# Mutating an antibody Fv against a Microbacteriaceae toxin

The starting design is an antibody Fv, a paired VH and VL, with no reliably predicted position on its target, a toxin from Microbacteriaceae. Every structure and outcome here reflects a computed view of the interface, and none is measured.

Target (possibly a single domain): MRTRWTDSADKHGIDHADTLHAIAHRRAFIAAYDPARVEGKPPADLFVGPTVDGTQMLEVLVHRYIPDAVEIFHVMELRSSTIERARKIIEQRRKEQE

Starting design: VH: QVQLQQSGAELVRPGTSVKMSCKAAGYNFNNYSTGWIKQRPGHGLEWIGDIFQGLGYTNYNEKFKVKATLTADTSSVTAYMQLSSLTSEDSAIYYCTRESSKGFDYWGQGTLVTVSA VL: DIVMTQSPSSLAMSVGQKVTLSCKSSQSLFFYHSKINFLAWYQQKPGQSPKMLVYFASNRESGVPDRFIGSGSGTDFTLTISSVQAEDLADYFCQQNFSDPLTFGAGTKLELK

Computed backbone of the complex, before any changes:
Amino acid sequence: MRTRWTDSADKHGIDHADTLHAIAHRRAFIAAYDPARVEGKPPADLFVGPTVDGTQMLEVLVHRYIPDAVEIFHVMELRSSTIERARKIIEQRRKEQE
Amino acid sequence: QVQLQQSGAELVRPGTSVKMSCKAAGYNFNNYSTGWIKQRPGHGLEWIGDIFQGLGYTNYNEKFKVKATLTADTSSVTAYMQLSSLTSEDSAIYYCTRESSKGFDYWGQGTLVTVSA
Amino acid sequence: DIVMTQSPSSLAMSVGQKVTLSCKSSQSLFFYHSKINFLAWYQQKPGQSPKMLVYFASNRESGVPDRFIGSGSGTDFTLTISSVQAEDLADYFCQQNFSDPLTFGAGTKLELK
């Protein structure tokens, strides 16, 4: 898998190794977490996963490109606002499948 | 101090369901996953699945996807597993665990389930 | 599914002897991007729950004595107990945390002579 890092991905000082670990060992994944806001980009997907040492839970936003490229544009310690929004999306999608 | 306290042993009949609990203490419950492990003599340890309880996000071993249902109640800081359509193959000790990137770093004491005709 | 194969299945040792337990995976557990081998070792004493000893193939969990040494990479891993103590009587399991479904080895039973 090829990885590309935007300047915004580094804003919060999270090591790239921790970010890649959080993606690989994700505790949750929400495809199309944010709609595409920029023409030509796919929707943003959310990964929630731990750092290598397990001391932090990270939120990671990416654009996934076919066949196997990922653009990482947001990484930081998981925020309560992200938890609230992600929980709502998970619950809404569960109800739509019922 | 991290603790996982599981509910007591169950003696149940085939074809019924059982729901067991795993009460957590000493860590931020919503920032970890709770895993569930089956242990039978001669069959070793089997991962059933996990739940990231902060989001209610579940992952299942396909072998157990129909058998087990994982839930959590964040207000009572408790994870649950329900086993359905019980058979003698379901007689085992079931552990809850705290899952981290390291693996299963803390384990409950286990819940013995005995399925007897 | 990644198959985890442990050897030997049982082993009897005297206090003070060096023990080497083997764990082989059917696929590499090495994650290229983080350079981590997703392999853990657990100890289960009779009548008790498993306890983590080693994570990421070679990192000792907090509170685990220095005599427990994890090593290996890719598909071949070992747990070495440099000088066995009486309290080390247990079953030892390896477990891959690389891909779902997460899987365990069948275990090695360590007994004292």
């Amino acid at each position: 898998m090829r990885t590309r890092w935007t300047d915004s991905a580094d804003k919060h000082g999270i090591d790239h190794a921790d970010t890649l670990h959080a993606i690989a060992h994700r505790r949750a994944f929400i495809a199309a977490y944010d709609p595409a806001r920029v023409e030509g980009k796919p929707p943003a997907d959310l990964f929630v996963g731990p750092t290598v040492d397990g001391t932090q839970m990270l939120e990671v936003l990416v654009h996934r490109y076919i066949p196997d490229a990922v653009e990482i544009f947001h990484v930081m310690e998981l925020r309560s606002s992200t938890i609230e929004r992600a929980r709502k999306i998970i619950e809404q999608r569960r109800k739509e499948q019922e | 101090q991290v603790q996982l306290q599981q509910s007591g042993a169950e003696l149940v009949r085939p074809g019924t369901s059982v729901k067991m609990s795993c009460k957590a203490a000493g860590y931020n419950f919503n920032n970890y996953s709770t895993g569930w492990i089956k242990q039978r003599p001669g069959h070793g340890l089997e991962w059933i699945g996990d739940i990231f309880q902060g989001l209610g996000y579940t992952n299942y071993n396909e072998k157990f996807k129909v058998k087990a249902t994982l839930t959590a109640d964040t207000s009572s800081v408790t994870a649950y597993m329900q086993l359905s359509s019980l058979t003698s193959e379901d007689s085992a000790i079931y552990y809850c665990t705290r899952e981290s990137s390291k693996g299963f770093d803390y384990w409950g004491q286990g819940t013995l389930v005995t399925v007897s005709a | 599914d990644i198959v985890m194969t442990q050897s030997p299945s049982s082993l009897a040792m005297s206090v003070g002897q060096k023990v080497t337990l083997s764990c082989k995976s059917s696929q590499s557990l090495f994650f290229y991007h983080s350079k981590i081998n997703f392999l853990a070792w657990y100890q289960q004493k009779p009548g008790q729950s498993p306890k983590m000893l080693v994570y990421f193939a070679s990192n000792r969990e907090s509170g685990v004595p220095d005599r427990f040494i994890g090593s290996g990479s890719g598909t071949d891993f070992t747990l070495t107990i440099s000088s066995v103590q009486a309290e080390d009587l247990a079953d030892y399991f390896c477990q891959q945390n690389f891909s779902d479904p997460l899987t365990f080895g069948a275990g090695t039973k360590l007994e004292l002579k």

Numbering is sequential along each chain. Antibody residues are marked VH or VL, and unmarked residues belong to the toxin. Each round modifies the best design so far and is compared with it.

## Round 1: VL N97S

VL N97S ranks lower than the start and is dropped. This CDR-L3 mutation shortens a polar side chain, but neither version has a dependable pose, so contacts cannot explain the result.

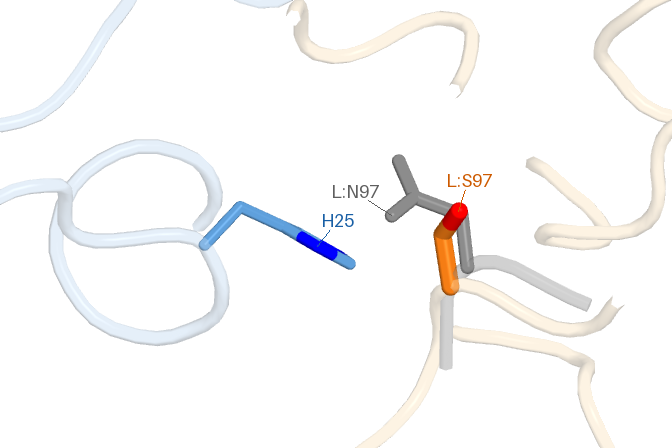
VL N97S near toxin His25, with the old side chain gray, the new one orange and the toxin's residues blue. In every panel, a dashed line is a polar contact in that particular model; the text counts only contacts that most of the models share.

## Round 2: VH D50G + L55F + G56P + Y57N

VH D50G + L55F + G56P + Y57N underperforms in silico. The set removes a charge from CDR-H2, shifts an aromatic ring and replaces flexible glycine with rigid proline. The pose remains uncertain, and the starting design stays.

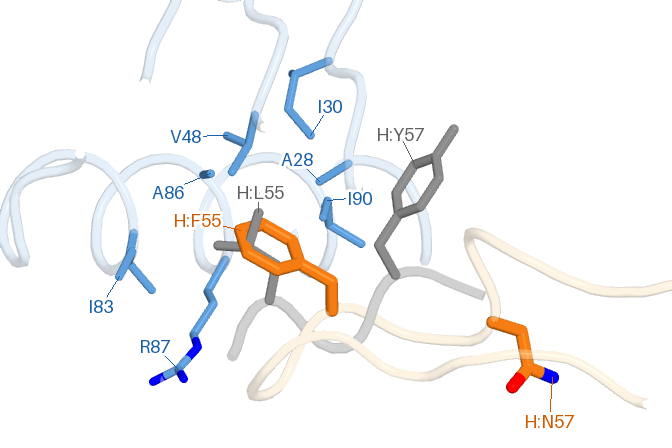
VH L55F + Y57N with toxin residues including Ala28, Ile83, Arg87 and Ile90.

## Round 3: VH S33T + VL F31G + F56L

VH S33T + VL F31G + F56L ranks lower and is discarded. VL loses two aromatic rings while CDR-H1 gains a methyl group. Without a settled pose, the cause is unknown.

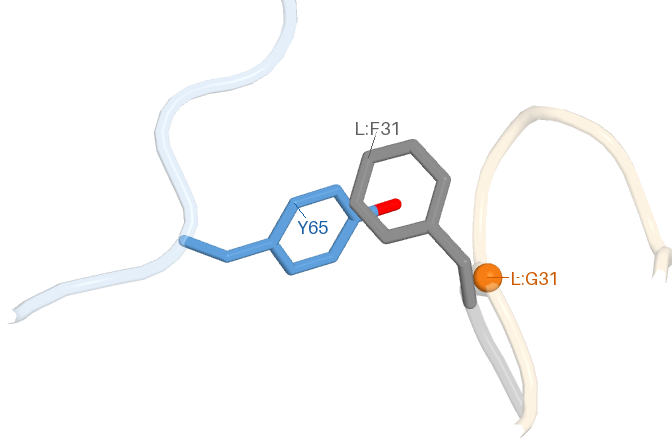
VL F31G near toxin Tyr65, with the old binder overlaid on the new pose.

## Round 4: VL F38Y

VL F38Y outperforms the start in silico and becomes the best design so far. The Fv now adopts a credible pose, in which VL Tyr38 of CDR-L1 packs against His21 and His25 and hydrogen-bonds to His21. The only addition is a hydroxyl, which plausibly anchors the ring at these polar histidines.

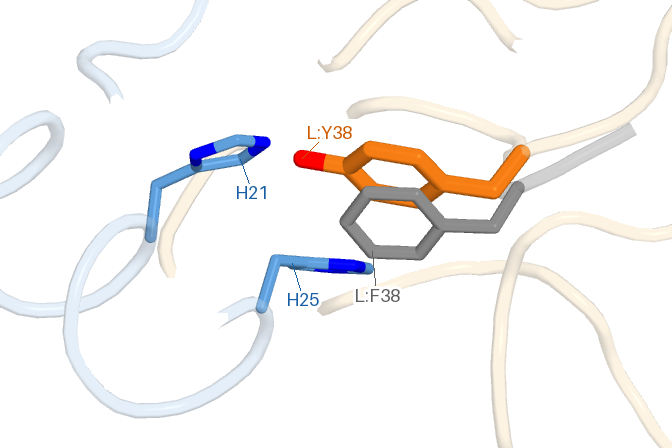
VL F38Y beside toxin His21 and His25.

## Round 5: VH G54A + VL S34T + N97S

VH G54A + VL S34T + N97S ranks far higher and is carried forward. VH Ala54 in CDR-H2 keeps glycine's backbone hydrogen bond to Arg87. VL Thr34 packs against His21, whereas serine only grazed Val52, and VL Ser97 turns a faint contact with His25 into a backbone hydrogen bond. Elsewhere, VH Glu99 gains packing on Arg27 and VL Phe31 loses it on Leu20.

No single mutation can take the credit. VL N97S ranked lower alone in round 1, so it may either depend on its background or simply be carried by the others.

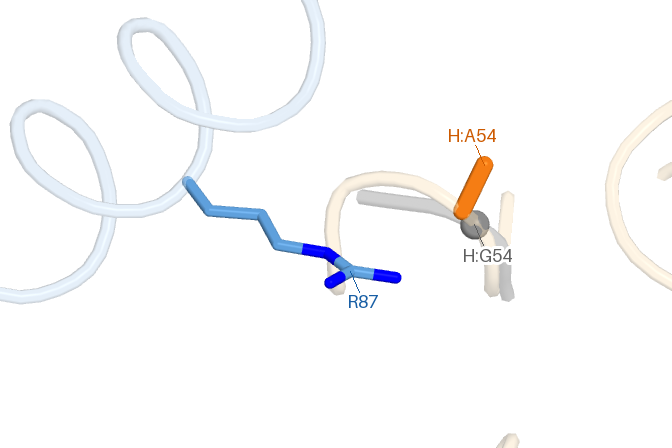
VH G54A beside toxin Arg87.

## Round 6: VH S33G

VH S33G leaves the ranking essentially unchanged and is not kept. Serine and glycine both just brush Arg27 from CDR-H1. The salt bridge between VH Glu99 and Arg27 disappears, hinting that it contributes little.

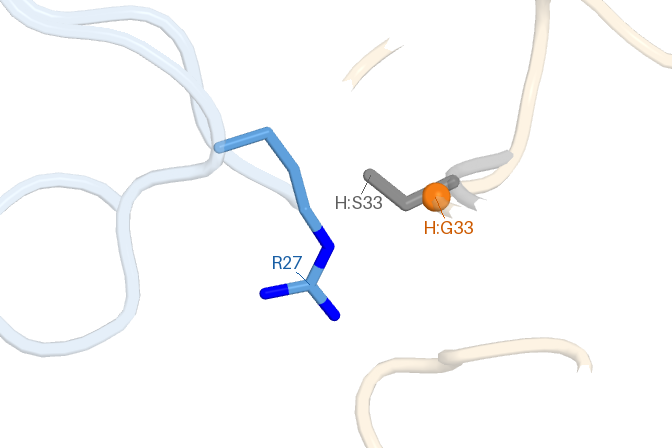
VH S33G beside toxin Arg27.

## Round 7: VH E99R

VH E99R outperforms the best design so far by a wide margin in silico and replaces it. In CDR-H3, glutamate packed against Arg27 and formed a salt bridge. Arginine keeps the packing but brings two positive charges together, while VL Phe31 regains its contact with Leu20.

Simple charge pairing would suggest the opposite result. Arginine side chains can stack, and the restored hydrophobic contact may help, but the contacts do not fully explain so large a gain.

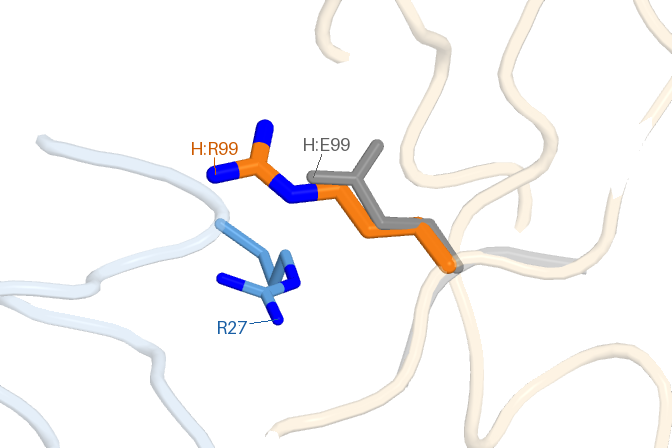
VH E99R beside toxin Arg27.

## Round 8: VH Y57V + S101W + VL F31Q + T34Q

VH Y57V + S101W + VL F31Q + T34Q ranks far lower and is rejected. The pose is no longer reliable. Beforehand, VH Tyr57 packed against Arg27, Ala28, Phe29 and Ile90 and hydrogen-bonded to the Phe29 backbone. VH Ser101 lay on Pro50 and bonded to the backbone of Val52 and Gly54. VL Phe31 covered Leu20 and Ala24, and VL Thr34 met His21. Removing two contacting rings while enlarging two small residues probably disturbs too much at once.

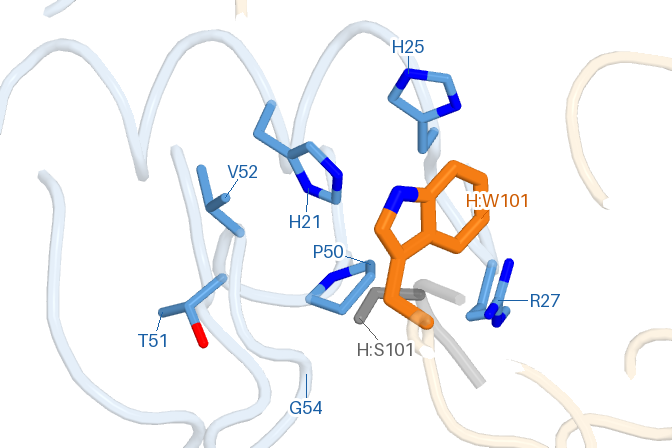
VH S101W with toxin residues including Pro50, Thr51, Val52 and Gly54.

## Round 9: VH A54Y + Y57H + S101Y + VL S97M

VH A54Y + Y57H + S101Y + VL S97M underperforms in silico and is set aside. VH Tyr54 adds packing on Ile83 and Arg87, and both it and VL Met97 retain their backbone hydrogen bonds. VH His57 bonds to the backbone of Arg27 and Phe29 but no longer packs against them. VH Tyr101 lies along Pro50 to Gly54 without serine's hydrogen bonds.

VH Gln53 also loses its bond to Arg87, and VL Phe56 its packing on Val52. The added bulk apparently does not compensate for these losses.

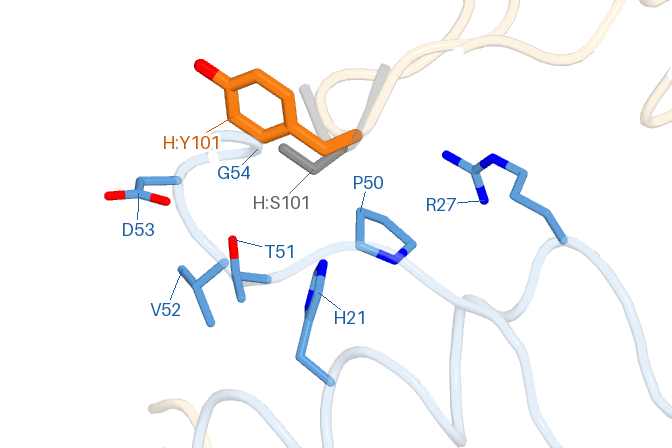
VH S101Y with toxin residues including Pro50, Val52, Asp53 and Gly54.

## Round 10: VH N31L + Q53P + K102G + VL F98T

VH N31L + Q53P + K102G + VL F98T ranks higher, giving a new best design so far. VH Leu31 in CDR-H1 lightly touches Met57, Leu78 and Ile83, where asparagine reached only Met57. VH Pro53 gives up glutamine's backbone bond to Arg87. VH position 102 makes no lasting contact in either form, and VL position 98 still only skims His25.

Nearby, VH Ala54 gains packing on Ile83 and VL Thr34 on Ala17. VH Ser101 trades its Pro50 and Gly54 contacts for a hydrogen bond to the Thr51 backbone. The benefit may come from reshaped loops, though the four mutations cannot be separated.

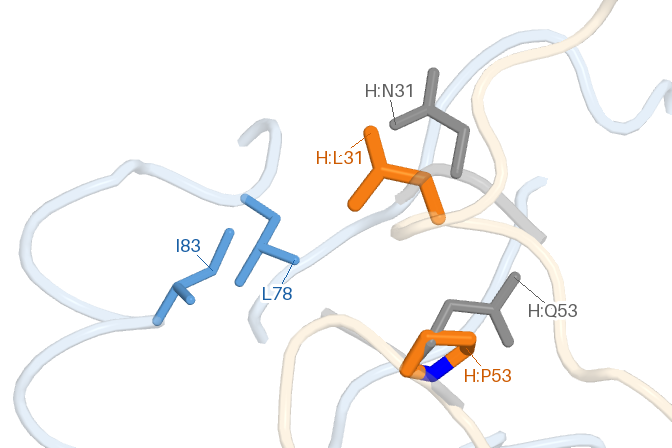
VH N31L + Q53P near toxin Leu78 and Ile83.

## Round 11: VH A54D

With VH A54D the design ranks lower, so alanine stays. Aspartate keeps the Ile83 packing and adds a salt bridge and a backbone hydrogen bond to Arg87, on which VH Leu55 now also packs. These contacts do not explain the decline. One possibility is that shielding a carboxylate from water beside hydrophobic Ile83 costs more than the bridge returns.

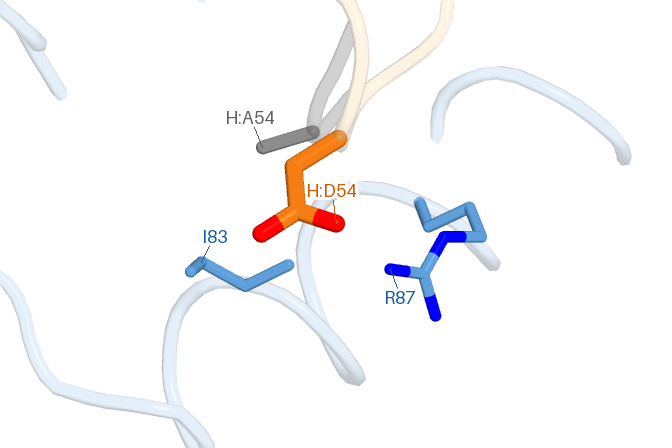
VH A54D beside toxin Ile83 and Arg87.

## Round 12: VH S100L + VL F31W + S97K

VH S100L + VL F31W + S97K underperforms in silico and is dropped. VH Leu100 and VL Lys97 lose the serines' backbone hydrogen bonds to Arg27 and His25, respectively. VL Trp31 adds His21 to its Leu20 and Ala24 contacts, but VL Thr34 loses Ala17 and His21. VH Ser101 switches its hydrogen bond from Thr51 to His21. The larger side chains may be displacing their neighbors.

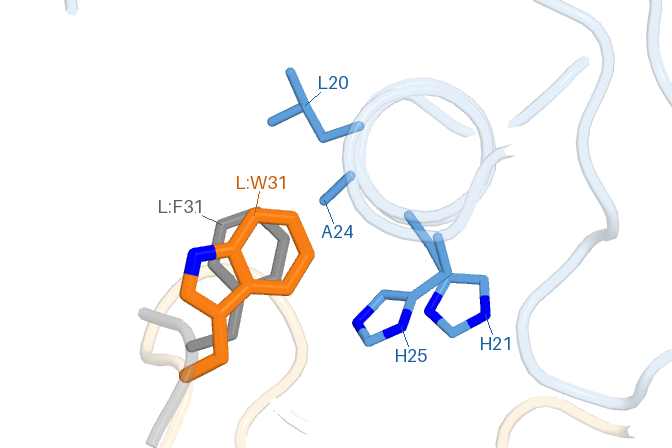
VL F31W with toxin Leu20, His21, Ala24 and His25.

## Round 13: VH L31I

VH L31I ranks about level, and leucine is retained. Both isomers make only glancing contact with Met57, Leu78 and Ile83, suggesting that branching matters little here. Elsewhere, VH Tyr32 and VH Asn59 bond to the backbone of Gly54 and Arg27, respectively, VH Leu55 packs on Arg87, and VL Thr34 loses Ala17, with no net effect.

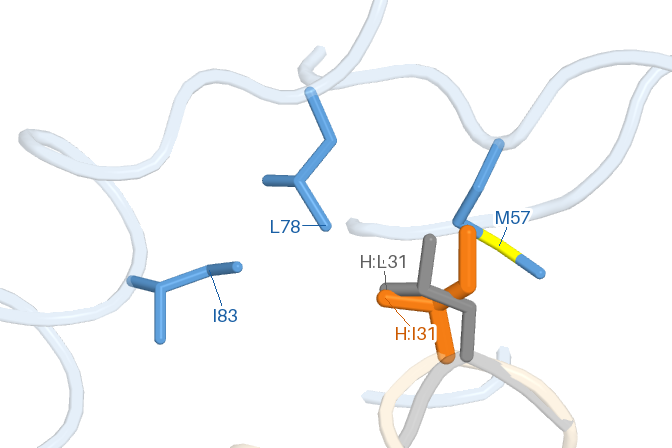
VH L31I near toxin Met57, Leu78 and Ile83.

## Round 14: VH Y57L + VL F31M + H33Y + S97T

VH Y57L + VL F31M + H33Y + S97T ranks lower and is not adopted. The VL mutations preserve their contacts with Leu20, Ala24 and His25. VH Leu57 still packs against Ala28 and Ile90 but loses both the packing and the hydrogen bond at Phe29. That makes it the likeliest cause, although it is not tested alone.

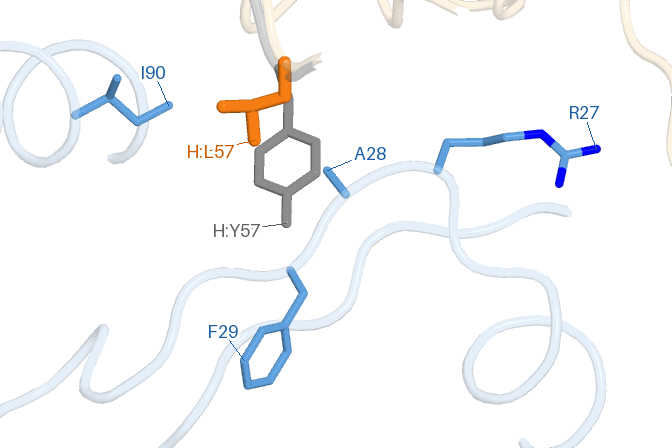
VH Y57L with toxin Arg27, Ala28, Phe29 and Ile90.

## Round 15: VH F52L

VH F52L performs much the same in silico and is not carried forward. In CDR-H2, phenylalanine packs against Arg27, Val48, Met57 and Leu78, whereas leucine only brushes Arg27, Ala28, Val48 and Met57. VH Asn59 gains a hydrogen bond to the Arg27 backbone, and VL Thr34 loses Ala17. This patch seems to tolerate a smaller hydrophobic residue.

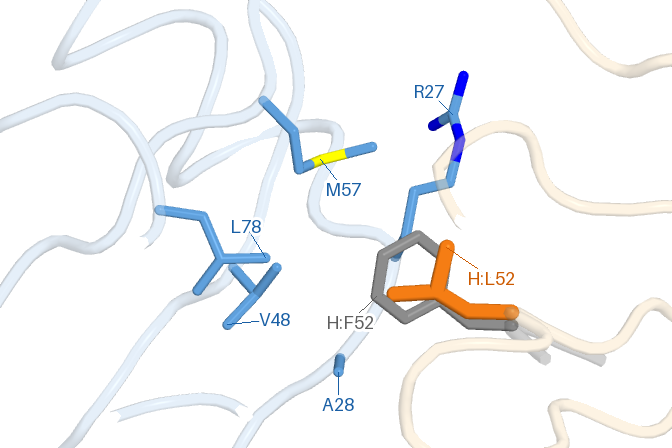
VH F52L with toxin Arg27, Ala28, Val48, Met57 and Leu78.

## Final design

The best overall design comes from round 10 and carries VH N31L + Q53P + G54A + E99R + K102G and VL S34T + F38Y + N97S + F98T. It ranks far higher than the start, and its interface is predicted with confidence.

Final sequence: VH: QVQLQQSGAELVRPGTSVKMSCKAAGYNFNLYSTGWIKQRPGHGLEWIGDIFPALGYTNYNEKFKVKATLTADTSSVTAYMQLSSLTSEDSAIYYCTRRSSGGFDYWGQGTLVTVSA VL: DIVMTQSPSSLAMSVGQKVTLSCKSSQSLFFYHTKINYLAWYQQKPGQSPKMLVYFASNRESGVPDRFIGSGSGTDFTLTISSVQAEDLADYFCQQSTSDPLTFGAGTKLELK

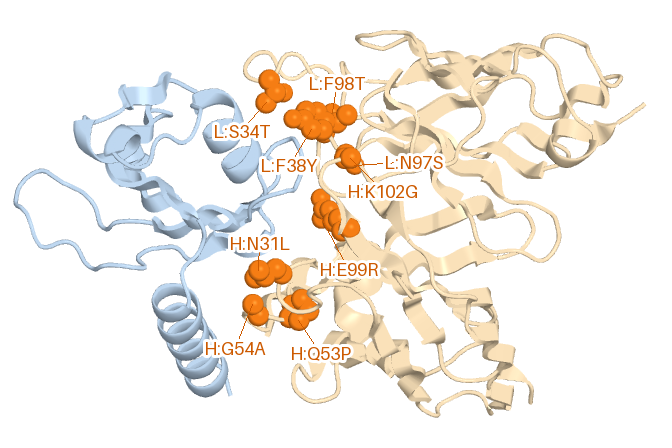
The final complex, with the toxin pale blue, the Fv pale orange and side chains that differ from the start as orange spheres.

## What the predictions favor

On the toxin helix bearing His21, the predictions favor VL Tyr38, whose ring and hydroxyl suit the histidines. Beside the strand residue Arg27, they favor VH Arg99 over glutamate. These two gains are the best supported, since each comes from a single mutation.

Hydrophobic packing carries much of the remaining modelled interface. VH Phe52 meets Val48, Met57 and Leu78, with leucine an acceptable substitute, and VH Ala54 and VH Leu55 cover Ile83. VH Tyr57 spans Ala28, Phe29 and Ile90 and adds a hydrogen bond. VL Phe31 and VL His33 cover Leu20, while VL Ile36 and VL Phe56 meet Val52. Small polar residues complete the fit: serines at VH 100, VH 101 and VL 97 for hydrogen bonds, and VL Thr34 against Ala17 and His21.

The predictions disfavor acidic residues at VH 54 and VH 99, even though both form salt bridges. They also argue against replacing VH Tyr57 or VL Phe31, or putting bulky residues at VH 100 and VH 101, although that evidence comes only from combined mutations.